# Mutating a nanobody against a stress-response A/B barrel protein

The target is a stress-response A/B barrel domain-containing protein from Actinomycetes.

Target sequence: MTIRHIVLFKLKSGIEPDDPRVLSAMAMSRSHGKHIDEIQEWWAGPDVSRRDISYDFAVEGVFADMDAVARYAVHAHHQQGVALWRELATWVVVDLDERFAAQETD

Starting nanobody, numbered sequentially rather than by an antibody scheme: QVQLQESGGGLVQPGGSLRLSCAASGSLSSNYYMGWYRQVPGKERELVATISSGGSTSFADSARGRFTISRGNAKNTVYLQMNNLKPEDTAVYYCWSFDMDTFTELTWGQGTQVTVSS

This is the structural model for those sequences.
């Protein structure tokens, strides 16, 4: 079952989007697509809306199955990103069946 | 918090076999991966094998066909059976676990030395 993996990051109180540590974490996350073979498609970018309900950064990837997601998660390059984000943000995750991403109905 | 303890490392001749064990204690989630990394001093760590709580496995190319990974029924123990060992398999082998429900950092064991004499 092909998986669309989505993570939303929320910066902790007192941390600004232009903090050099945040910029480094975002760059590291964006680079995962080039360094982790399990990733079939990769997108990463900051929120532009800046609403109270909005998160601050998101990543999105396509994987062959949940085992591929797990190999990505434990990959050394991904773990470097986790270490950077741990001090800066909390996050939430959803893993979707990619077949639903192409559906015309809800 | 989960704690991991490796055992089974040692000195072996080329072509020999070793069985590494990793016992997990504490709060291991129902949705986890466990596995093995290895590291030669001065080199980057290498992912060797993974096993899911459901029994799915994967292997690095260097280990495929020679190593197997399995799970014991009791105490959340994971085994790495290493056959036809070569000098390049000499490394510290680290057990690790990953909680899919929290999706954060790996938990690491202390490591066990495997030495394959030339």

All structures and binding outcomes here are computed predictions, not measurements.

## Trial 1: p.Thr102Ile

Q: Is p.Thr102Ile, in the binder's CDR3 loop, predicted to hurt binding?

A: No, it is predicted to help greatly, and this variant becomes the running best. Isoleucine keeps threonine's branched shape but trades its hydroxyl for more hydrocarbon. Either residue only grazes target Trp91, and binder Phe103 loses its contact with target Tyr72, so the contacts do not explain the gain.

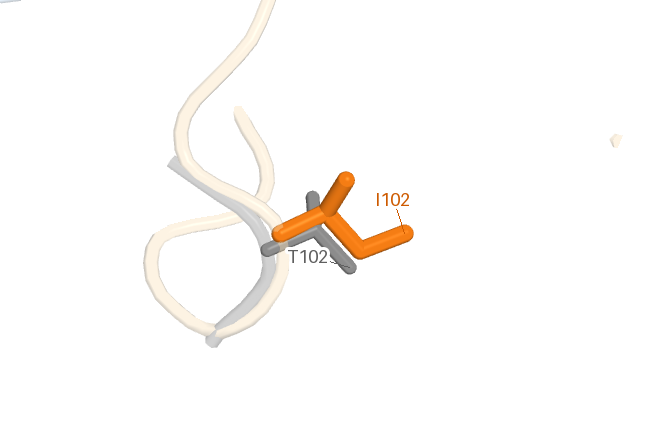
The p.Thr102Ile site, with the old side chain in gray and the new in orange; target residues, blue in other close-ups, are too distant to appear. Throughout, dashed lines are the polar contacts of just the one model drawn; some don't hold up in repeat predictions, and the text doesn't count them.

## Trial 2: p.Leu106His

Q: What is the net effect of adding p.Leu106His, also in CDR3, to the running best?

A: A large loss in predicted binding, so leucine stays. It rests against target Val74 and Gln79, and its backbone hydrogen-bonds to Gln79. With histidine, the binder cannot be placed reliably on the target. A flat, polar ring may be a poor substitute for leucine beside the nonpolar valine.

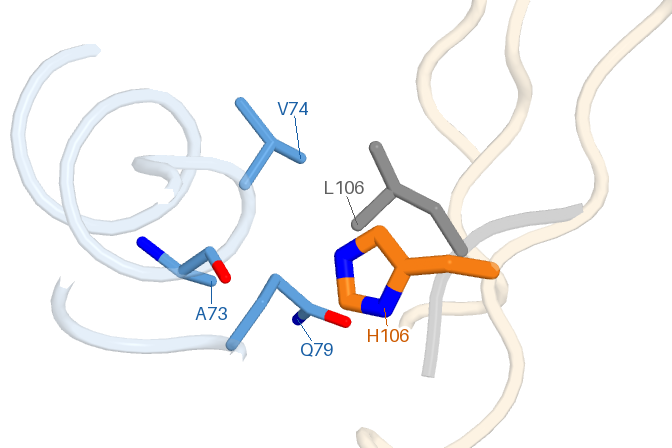
The p.Leu106His variant overlaid on the earlier pose, with target Ala73, Val74 and Gln79.

## Trial 3: p.Thr104Ser

Q: Is the CDR3 mutation p.Thr104Ser predicted to improve on the running best?

A: Yes, it is an improvement, and Ser104 joins Ile102 in the running best. Serine drops a methyl group while preserving the backbone hydrogen bond to target Gln79. Next door, binder Phe103 regains its contact with target Tyr72. The smaller side chain may give the loop room to settle.

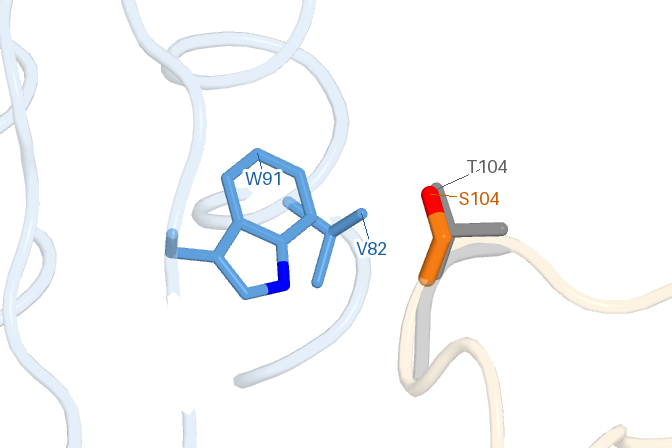
Close-up of p.Thr104Ser beside target Val82 and Trp91.

## Trial 4: p.Tyr33Arg

Q: Assume p.Tyr33Arg is introduced in CDR1. Is binding predicted to drop?

A: Yes, sharply, and the running best is unchanged. Binder Tyr33 hydrogen-bonds to target Asp67 and lies against both that residue and Ala70. Arginine could in principle pair with the aspartate, yet no dependable binding arrangement emerges. An opposite charge apparently cannot replace a hydroxyl held in position by a rigid ring.

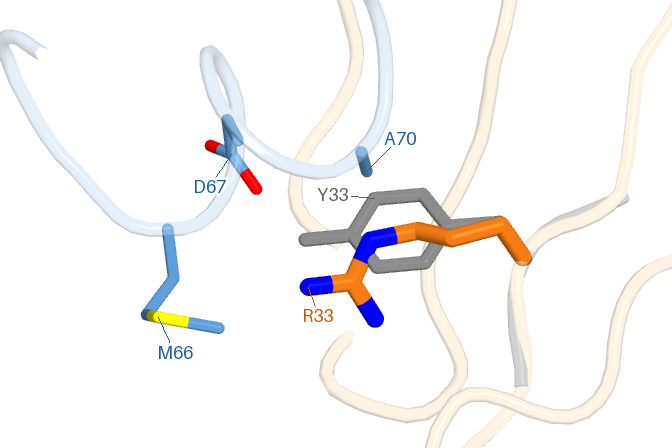
The p.Tyr33Arg variant overlaid on the earlier pose, with target Met66, Asp67 and Ala70.

## Trial 5: p.Ser58Asn

Q: Does p.Ser58Asn, in CDR2, hurt predicted binding?

A: Yes, it does, so serine is kept. Both side chains touch target Arg71, but with asparagine the binder's framework residue Leu47 loses contact with target Val74. The larger amide may nudge this face of the nanobody out of position.

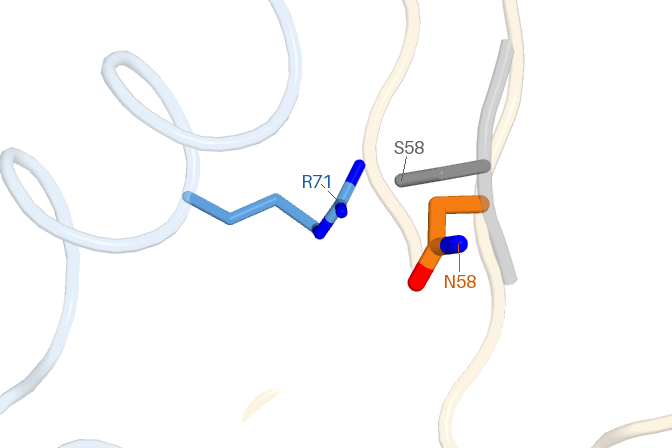
Close-up of p.Ser58Asn beside target Arg71.

## Trial 6: p.Phe98Leu

Q: What is the net effect when the running best takes on p.Phe98Leu in CDR3?

A: A large loss in predicted binding, and the mutation is set aside. The binder's phenylalanine covers target Ala73 and Val74, whereas leucine reaches only Val74. Binder Glu105 also stops packing against target Arg86. Small nonpolar residues on a helix offer a shallow surface, which a broad ring probably covers better than a branched chain.

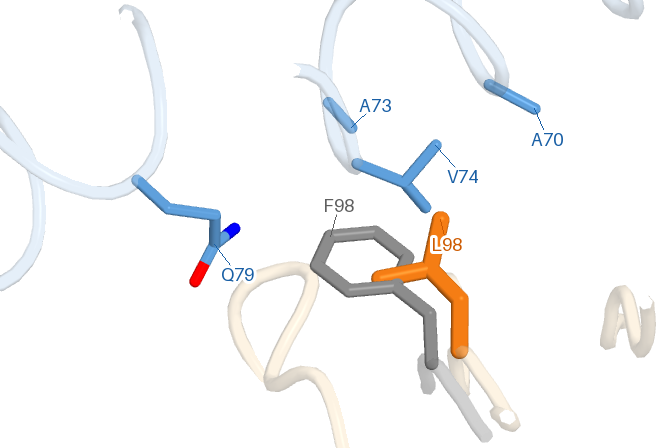
Close-up of p.Phe98Leu with target Ala70, Ala73, Val74 and Gln79.

## Trial 7: p.Leu106Arg

Q: Is the p.Leu106Arg variant expected to bind better than the running best?

A: No, the prediction is a big step backward, and Leu106 remains. The variant has no trustworthy pose from which to read contacts. Arginine is long and charged, and likely ill suited to the space leucine fills against target Val74 and Gln79.

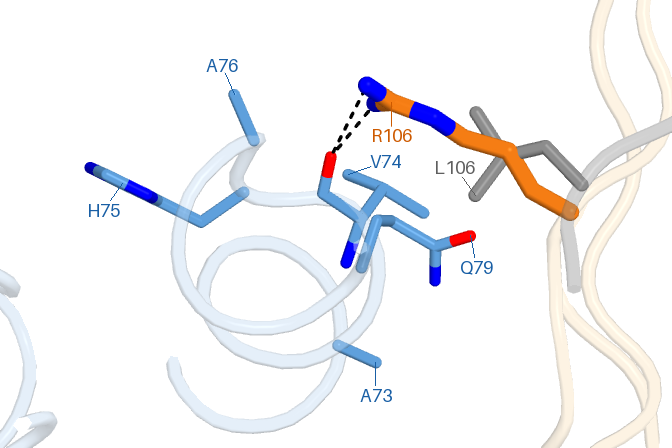
Close-up of p.Leu106Arg with target Ala73, Val74, His75, Ala76 and Gln79.

## Trial 8: p.Phe98Val

Q: Suppose the binder carries p.Phe98Val. Is binding predicted to fall?

A: Yes, steeply, so Phe98 is retained. Valine holds on to target Val74 but gives up Ala73, suggesting that it is too short to do the ring's job. A new backbone hydrogen bond from binder Ile102 to target Trp91 does not make up the difference.

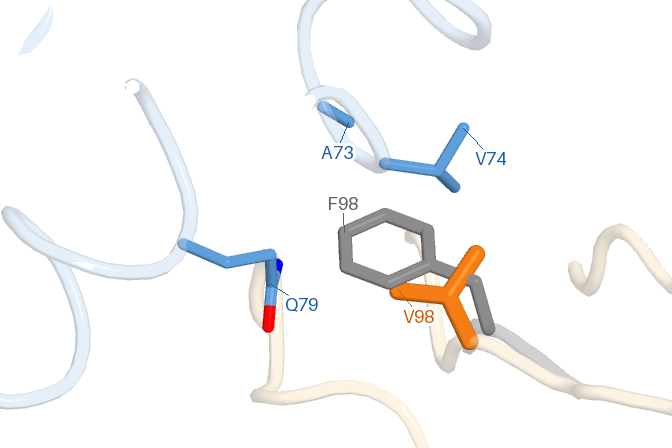
Close-up of p.Phe98Val with target Ala73, Val74 and Gln79.

## Trial 9: p.Phe98Met

Q: Does p.Phe98Met harm the nanobody's predicted binding?

A: Yes, badly, and the running best stands. Methionine is nonpolar and longer than valine, but the modelled complex is too uncertain to assign contacts. Its flexible chain may lack the ready-made flat face that phenylalanine presents to target Ala73 and Val74.

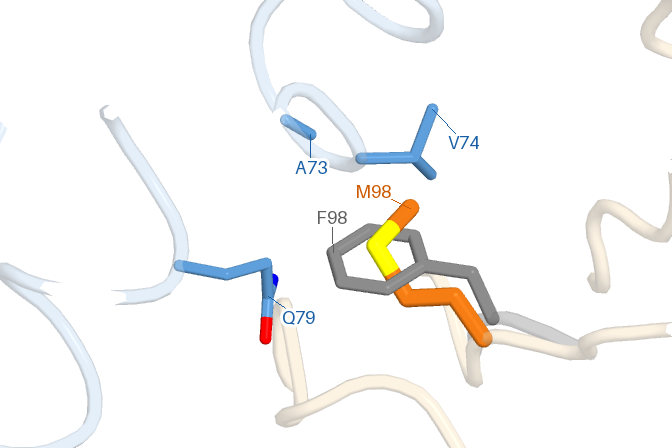
Close-up of p.Phe98Met with target Ala73, Val74 and Gln79.

## Trial 10: p.Phe98Glu

Q: On balance, what does p.Phe98Glu do to binding?

A: It brings a large predicted loss and is not kept. No convincing placement of the binder is found. Taking the ring's place over target Ala73 and Val74 would strip water from a carboxylate without offering it a polar side chain as partner, which is probably costly.

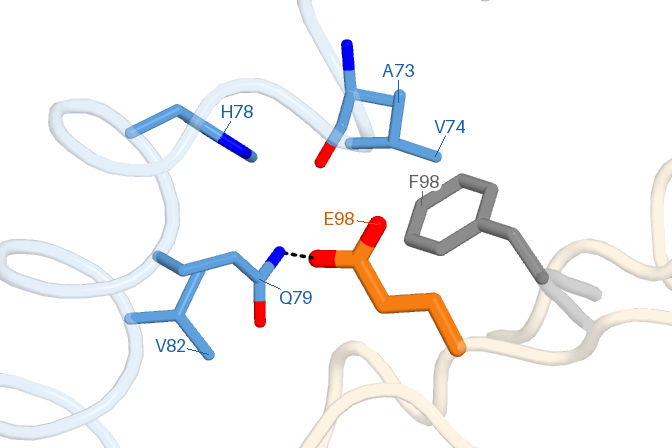
Close-up of p.Phe98Glu with target Ala73, Val74, His78, Gln79 and Val82.

## Trial 11: p.Leu106Gln

Q: Is p.Leu106Gln a predicted improvement on the running best?

A: No, it is a major setback, so leucine stays. Glutamine is close to leucine in size, yet the binder's position becomes uncertain. This suggests that filling the space by target Val74 and Gln79 is not enough, and that leucine's nonpolar tip matters.

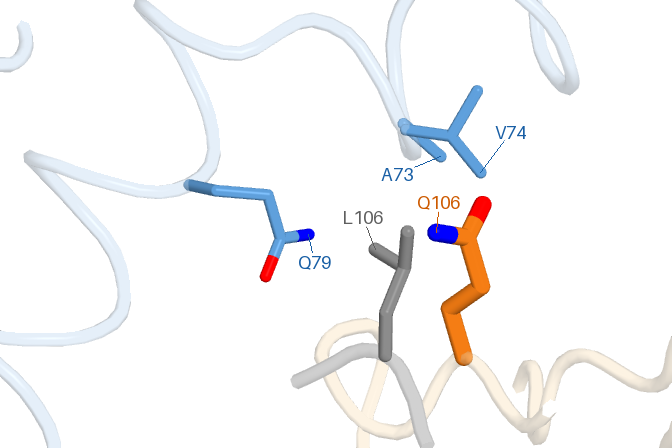
Close-up of p.Leu106Gln with target Ala73, Val74 and Gln79.

## Trial 12: p.Tyr33Phe

Q: Assume p.Tyr33Phe is made in the binder. Is binding expected to drop?

A: Yes, a large drop is predicted, and tyrosine is kept. Phenylalanine still lies against target Asp67 and Ala70, but has no hydroxyl to hydrogen-bond with Asp67. In the binder's framework, Tyr37 gains packing against target Ala76 while Leu47 parts from target Val74. Since the mutation removes only the hydroxyl, its hydrogen bond looks important.

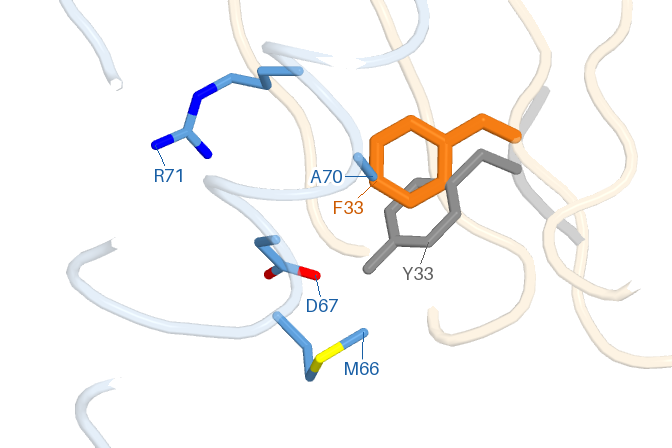
Close-up of p.Tyr33Phe with target Met66, Asp67, Ala70 and Arg71.

## Trial 13: p.Ser104Lys

Q: Is p.Ser104Lys predicted to hurt binding?

A: Yes, it is, and Ser104 remains. Lysine preserves the backbone hydrogen bond to target Gln79 and adds contact with target Trp91, so the contacts alone do not explain the loss. One possibility is that confining a long, charged chain costs more than the added contact returns.

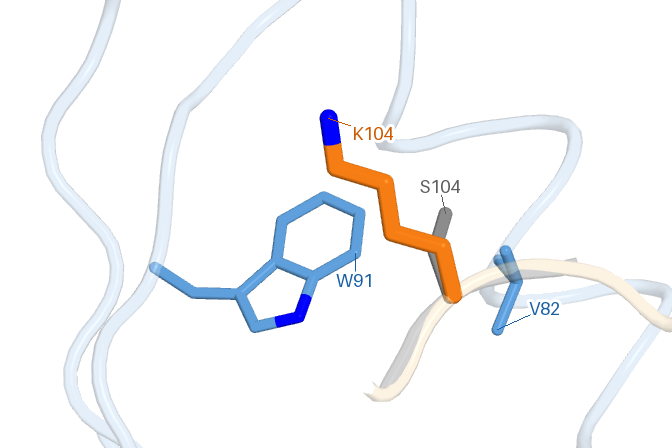
Close-up of p.Ser104Lys beside target Val82 and Trp91.

## Trial 14: p.Ser58Leu

Q: What is the net effect of p.Ser58Leu on the running best?

A: A large loss in predicted binding, so it is discarded. Leucine keeps serine's contact with target Arg71 and also reaches target Asp67, but binder Leu47 separates from target Val74, as it does with asparagine. Extra bulk seems unwelcome here, perhaps more so when it is nonpolar and sits beside charged residues.

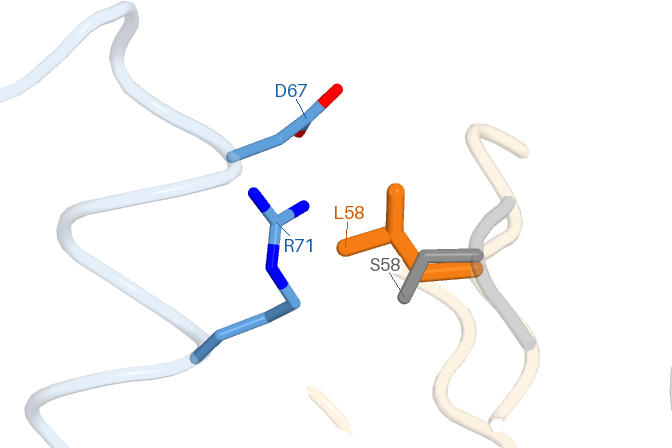
Close-up of p.Ser58Leu beside target Asp67 and Arg71.

## Trial 15: p.Phe103Ile

Q: Is p.Phe103Ile, in CDR3, predicted to outperform the running best?

A: No, it falls far behind, and Phe103 stays. That ring nestles among target His5, Val69, Tyr72, Ala73 and Val93, while its backbone hydrogen-bonds to target Trp91. Isoleucine loses all of this and merely brushes Trp91. Binder Leu106 also loses its backbone hydrogen bond to target Gln79, suggesting that the ring anchors the surrounding loop.

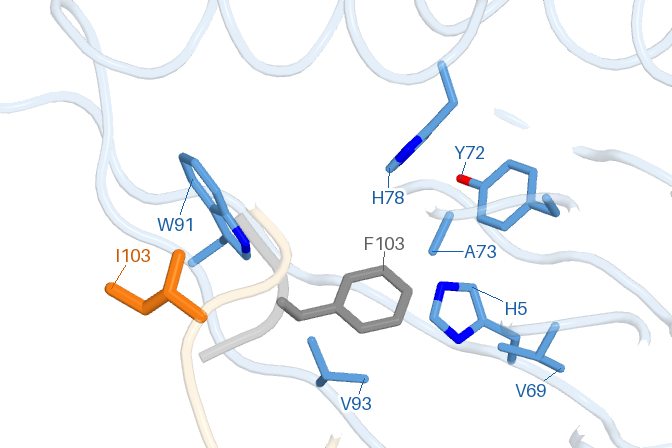
Close-up of p.Phe103Ile with target His5, Val69, Tyr72, Ala73, Trp91 and Val93.

## Trial 16: p.Ser104Pro

Q: If p.Ser104Pro is introduced, is binding predicted to decline?

A: Yes, by a wide margin, so serine is retained. Proline keeps the backbone hydrogen bond to target Gln79 and adds contacts with target Val82 and Trp91, while binder Phe98 picks up target Ala70. However, binder Phe103 loses target Val69 and Tyr72, along with its backbone hydrogen bond to Trp91. Proline's rigid ring may bend the loop enough to unseat its neighbor.

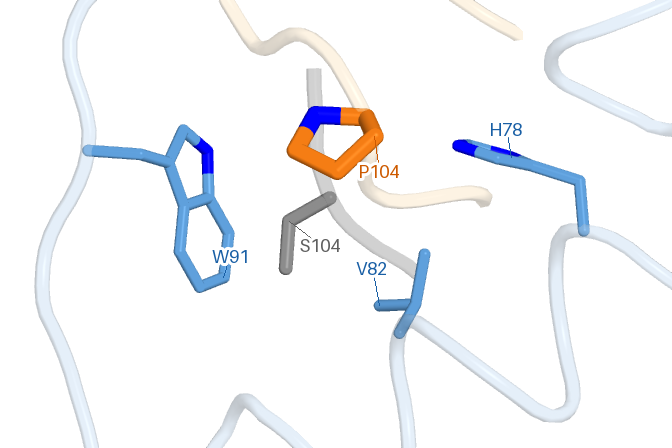
Close-up of p.Ser104Pro with target His78, Val82 and Trp91.

## Trial 17: p.Phe103Gln

Q: Does p.Phe103Gln weaken predicted binding?

A: Yes, severely, and the running best is unchanged. Where phenylalanine bridges the target's helix and strands, glutamine makes no lasting contact. Binder Tyr37 gains packing against target Ala76, but binder Leu47 loses target Val74. A polar amide probably gains little by leaving water for this largely nonpolar pocket.

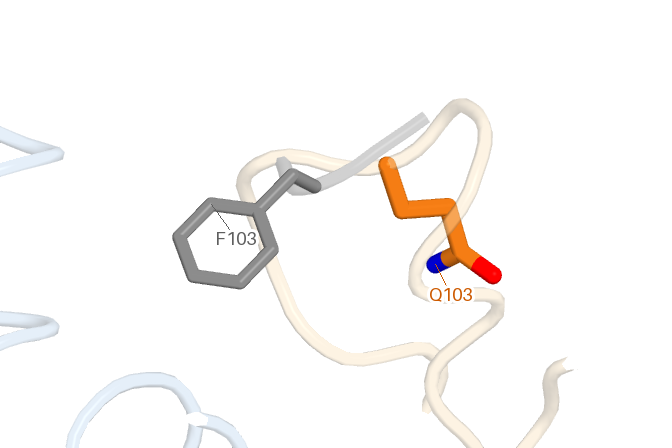
The p.Phe103Gln site, with the earlier binder overlaid on the new pose and no target residue near enough to show.

## Trial 18: p.Leu106Phe

Q: What is the overall effect of giving the running best p.Leu106Phe?

A: A large loss in predicted binding, and leucine is kept. Phenylalanine is hydrophobic too, yet like histidine, arginine and glutamine it leaves the binding arrangement unresolved. The site by target Val74 and Gln79 appears to need leucine's size and shape as well as its nonpolar character.

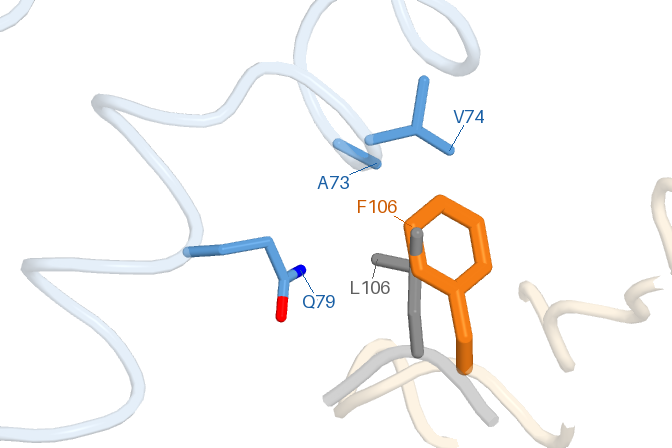
Close-up of p.Leu106Phe with target Ala73, Val74 and Gln79.

## Trial 19: p.Tyr33Lys

Q: Is the p.Tyr33Lys variant predicted to improve on the running best?

A: No, it is a long step backward, and Tyr33 remains. As with arginine, the complex cannot be modelled with confidence. Together with the phenylalanine result, this suggests that the binder needs both parts of tyrosine: the ring against target Asp67 and Ala70, and the hydroxyl bonded to Asp67.

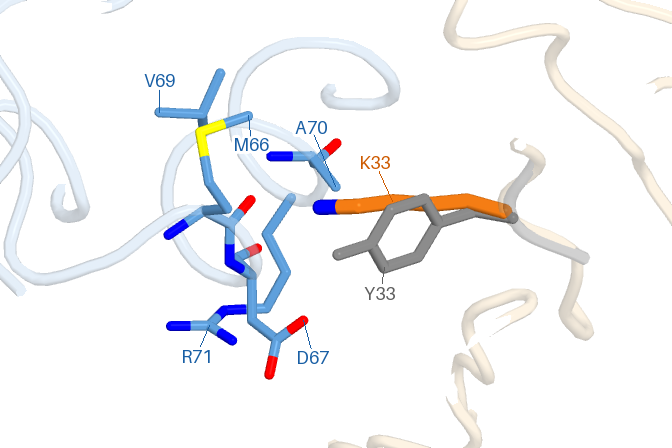
The p.Tyr33Lys variant overlaid on the earlier pose, with target Met66, Asp67, Val69, Ala70 and Arg71.

## The resulting design

The overall best carries p.Thr102Ile and p.Thr104Ser. It is predicted to bind far better than the starting nanobody, with a confidently modelled interface.

Final sequence: QVQLQESGGGLVQPGGSLRLSCAASGSLSSNYYMGWYRQVPGKERELVATISSGGSTSFADSARGRFTISRGNAKNTVYLQMNNLKPEDTAVYYCWSFDMDIFSELTWGQGTQVTVSS

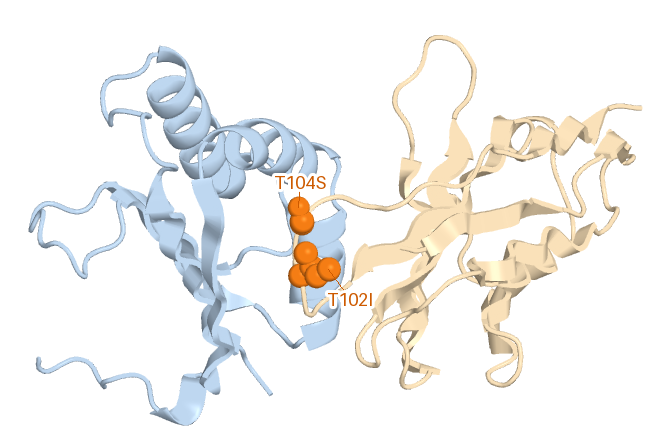
The whole final complex, with the target in pale blue, the binder in pale orange and the side chains changed by p.Thr102Ile and p.Thr104Ser as orange spheres.

## What this target wants from a binder

The predictions favor a binder whose CDR3 fits closely against the target's helical surface. Binder Phe103 supplies an aromatic ring for the pocket between helix and strands, Phe98 a flat face over target Ala73 and Val74, and Leu106 a branched, nonpolar side chain against target Val74 and Gln79. In CDR1, Tyr33 offers both a ring and a hydroxyl to target Asp67. Every replacement tried at these positions causes a large predicted loss.

Around this core, the predictions favor small serines at binder positions 58 and 104, and isoleucine over threonine at 102, for reasons the contacts do not reveal. The modelled interface also includes binder Tyr37, Leu47 and Trp96 around target Val74, binder Ser56 bonded to target Asp67, binder Met100 against target Ala70, and a salt bridge from binder Glu105 to target Arg86, though no trial tests these positions.

The changes to avoid, by these predictions, are polar or charged residues at the binder's hydrophobic anchors, hydrophobic substitutes of a different shape, and a positive charge in place of Tyr33. Extra bulk at 58 or 104 is also disfavored, even when it adds contacts with the target.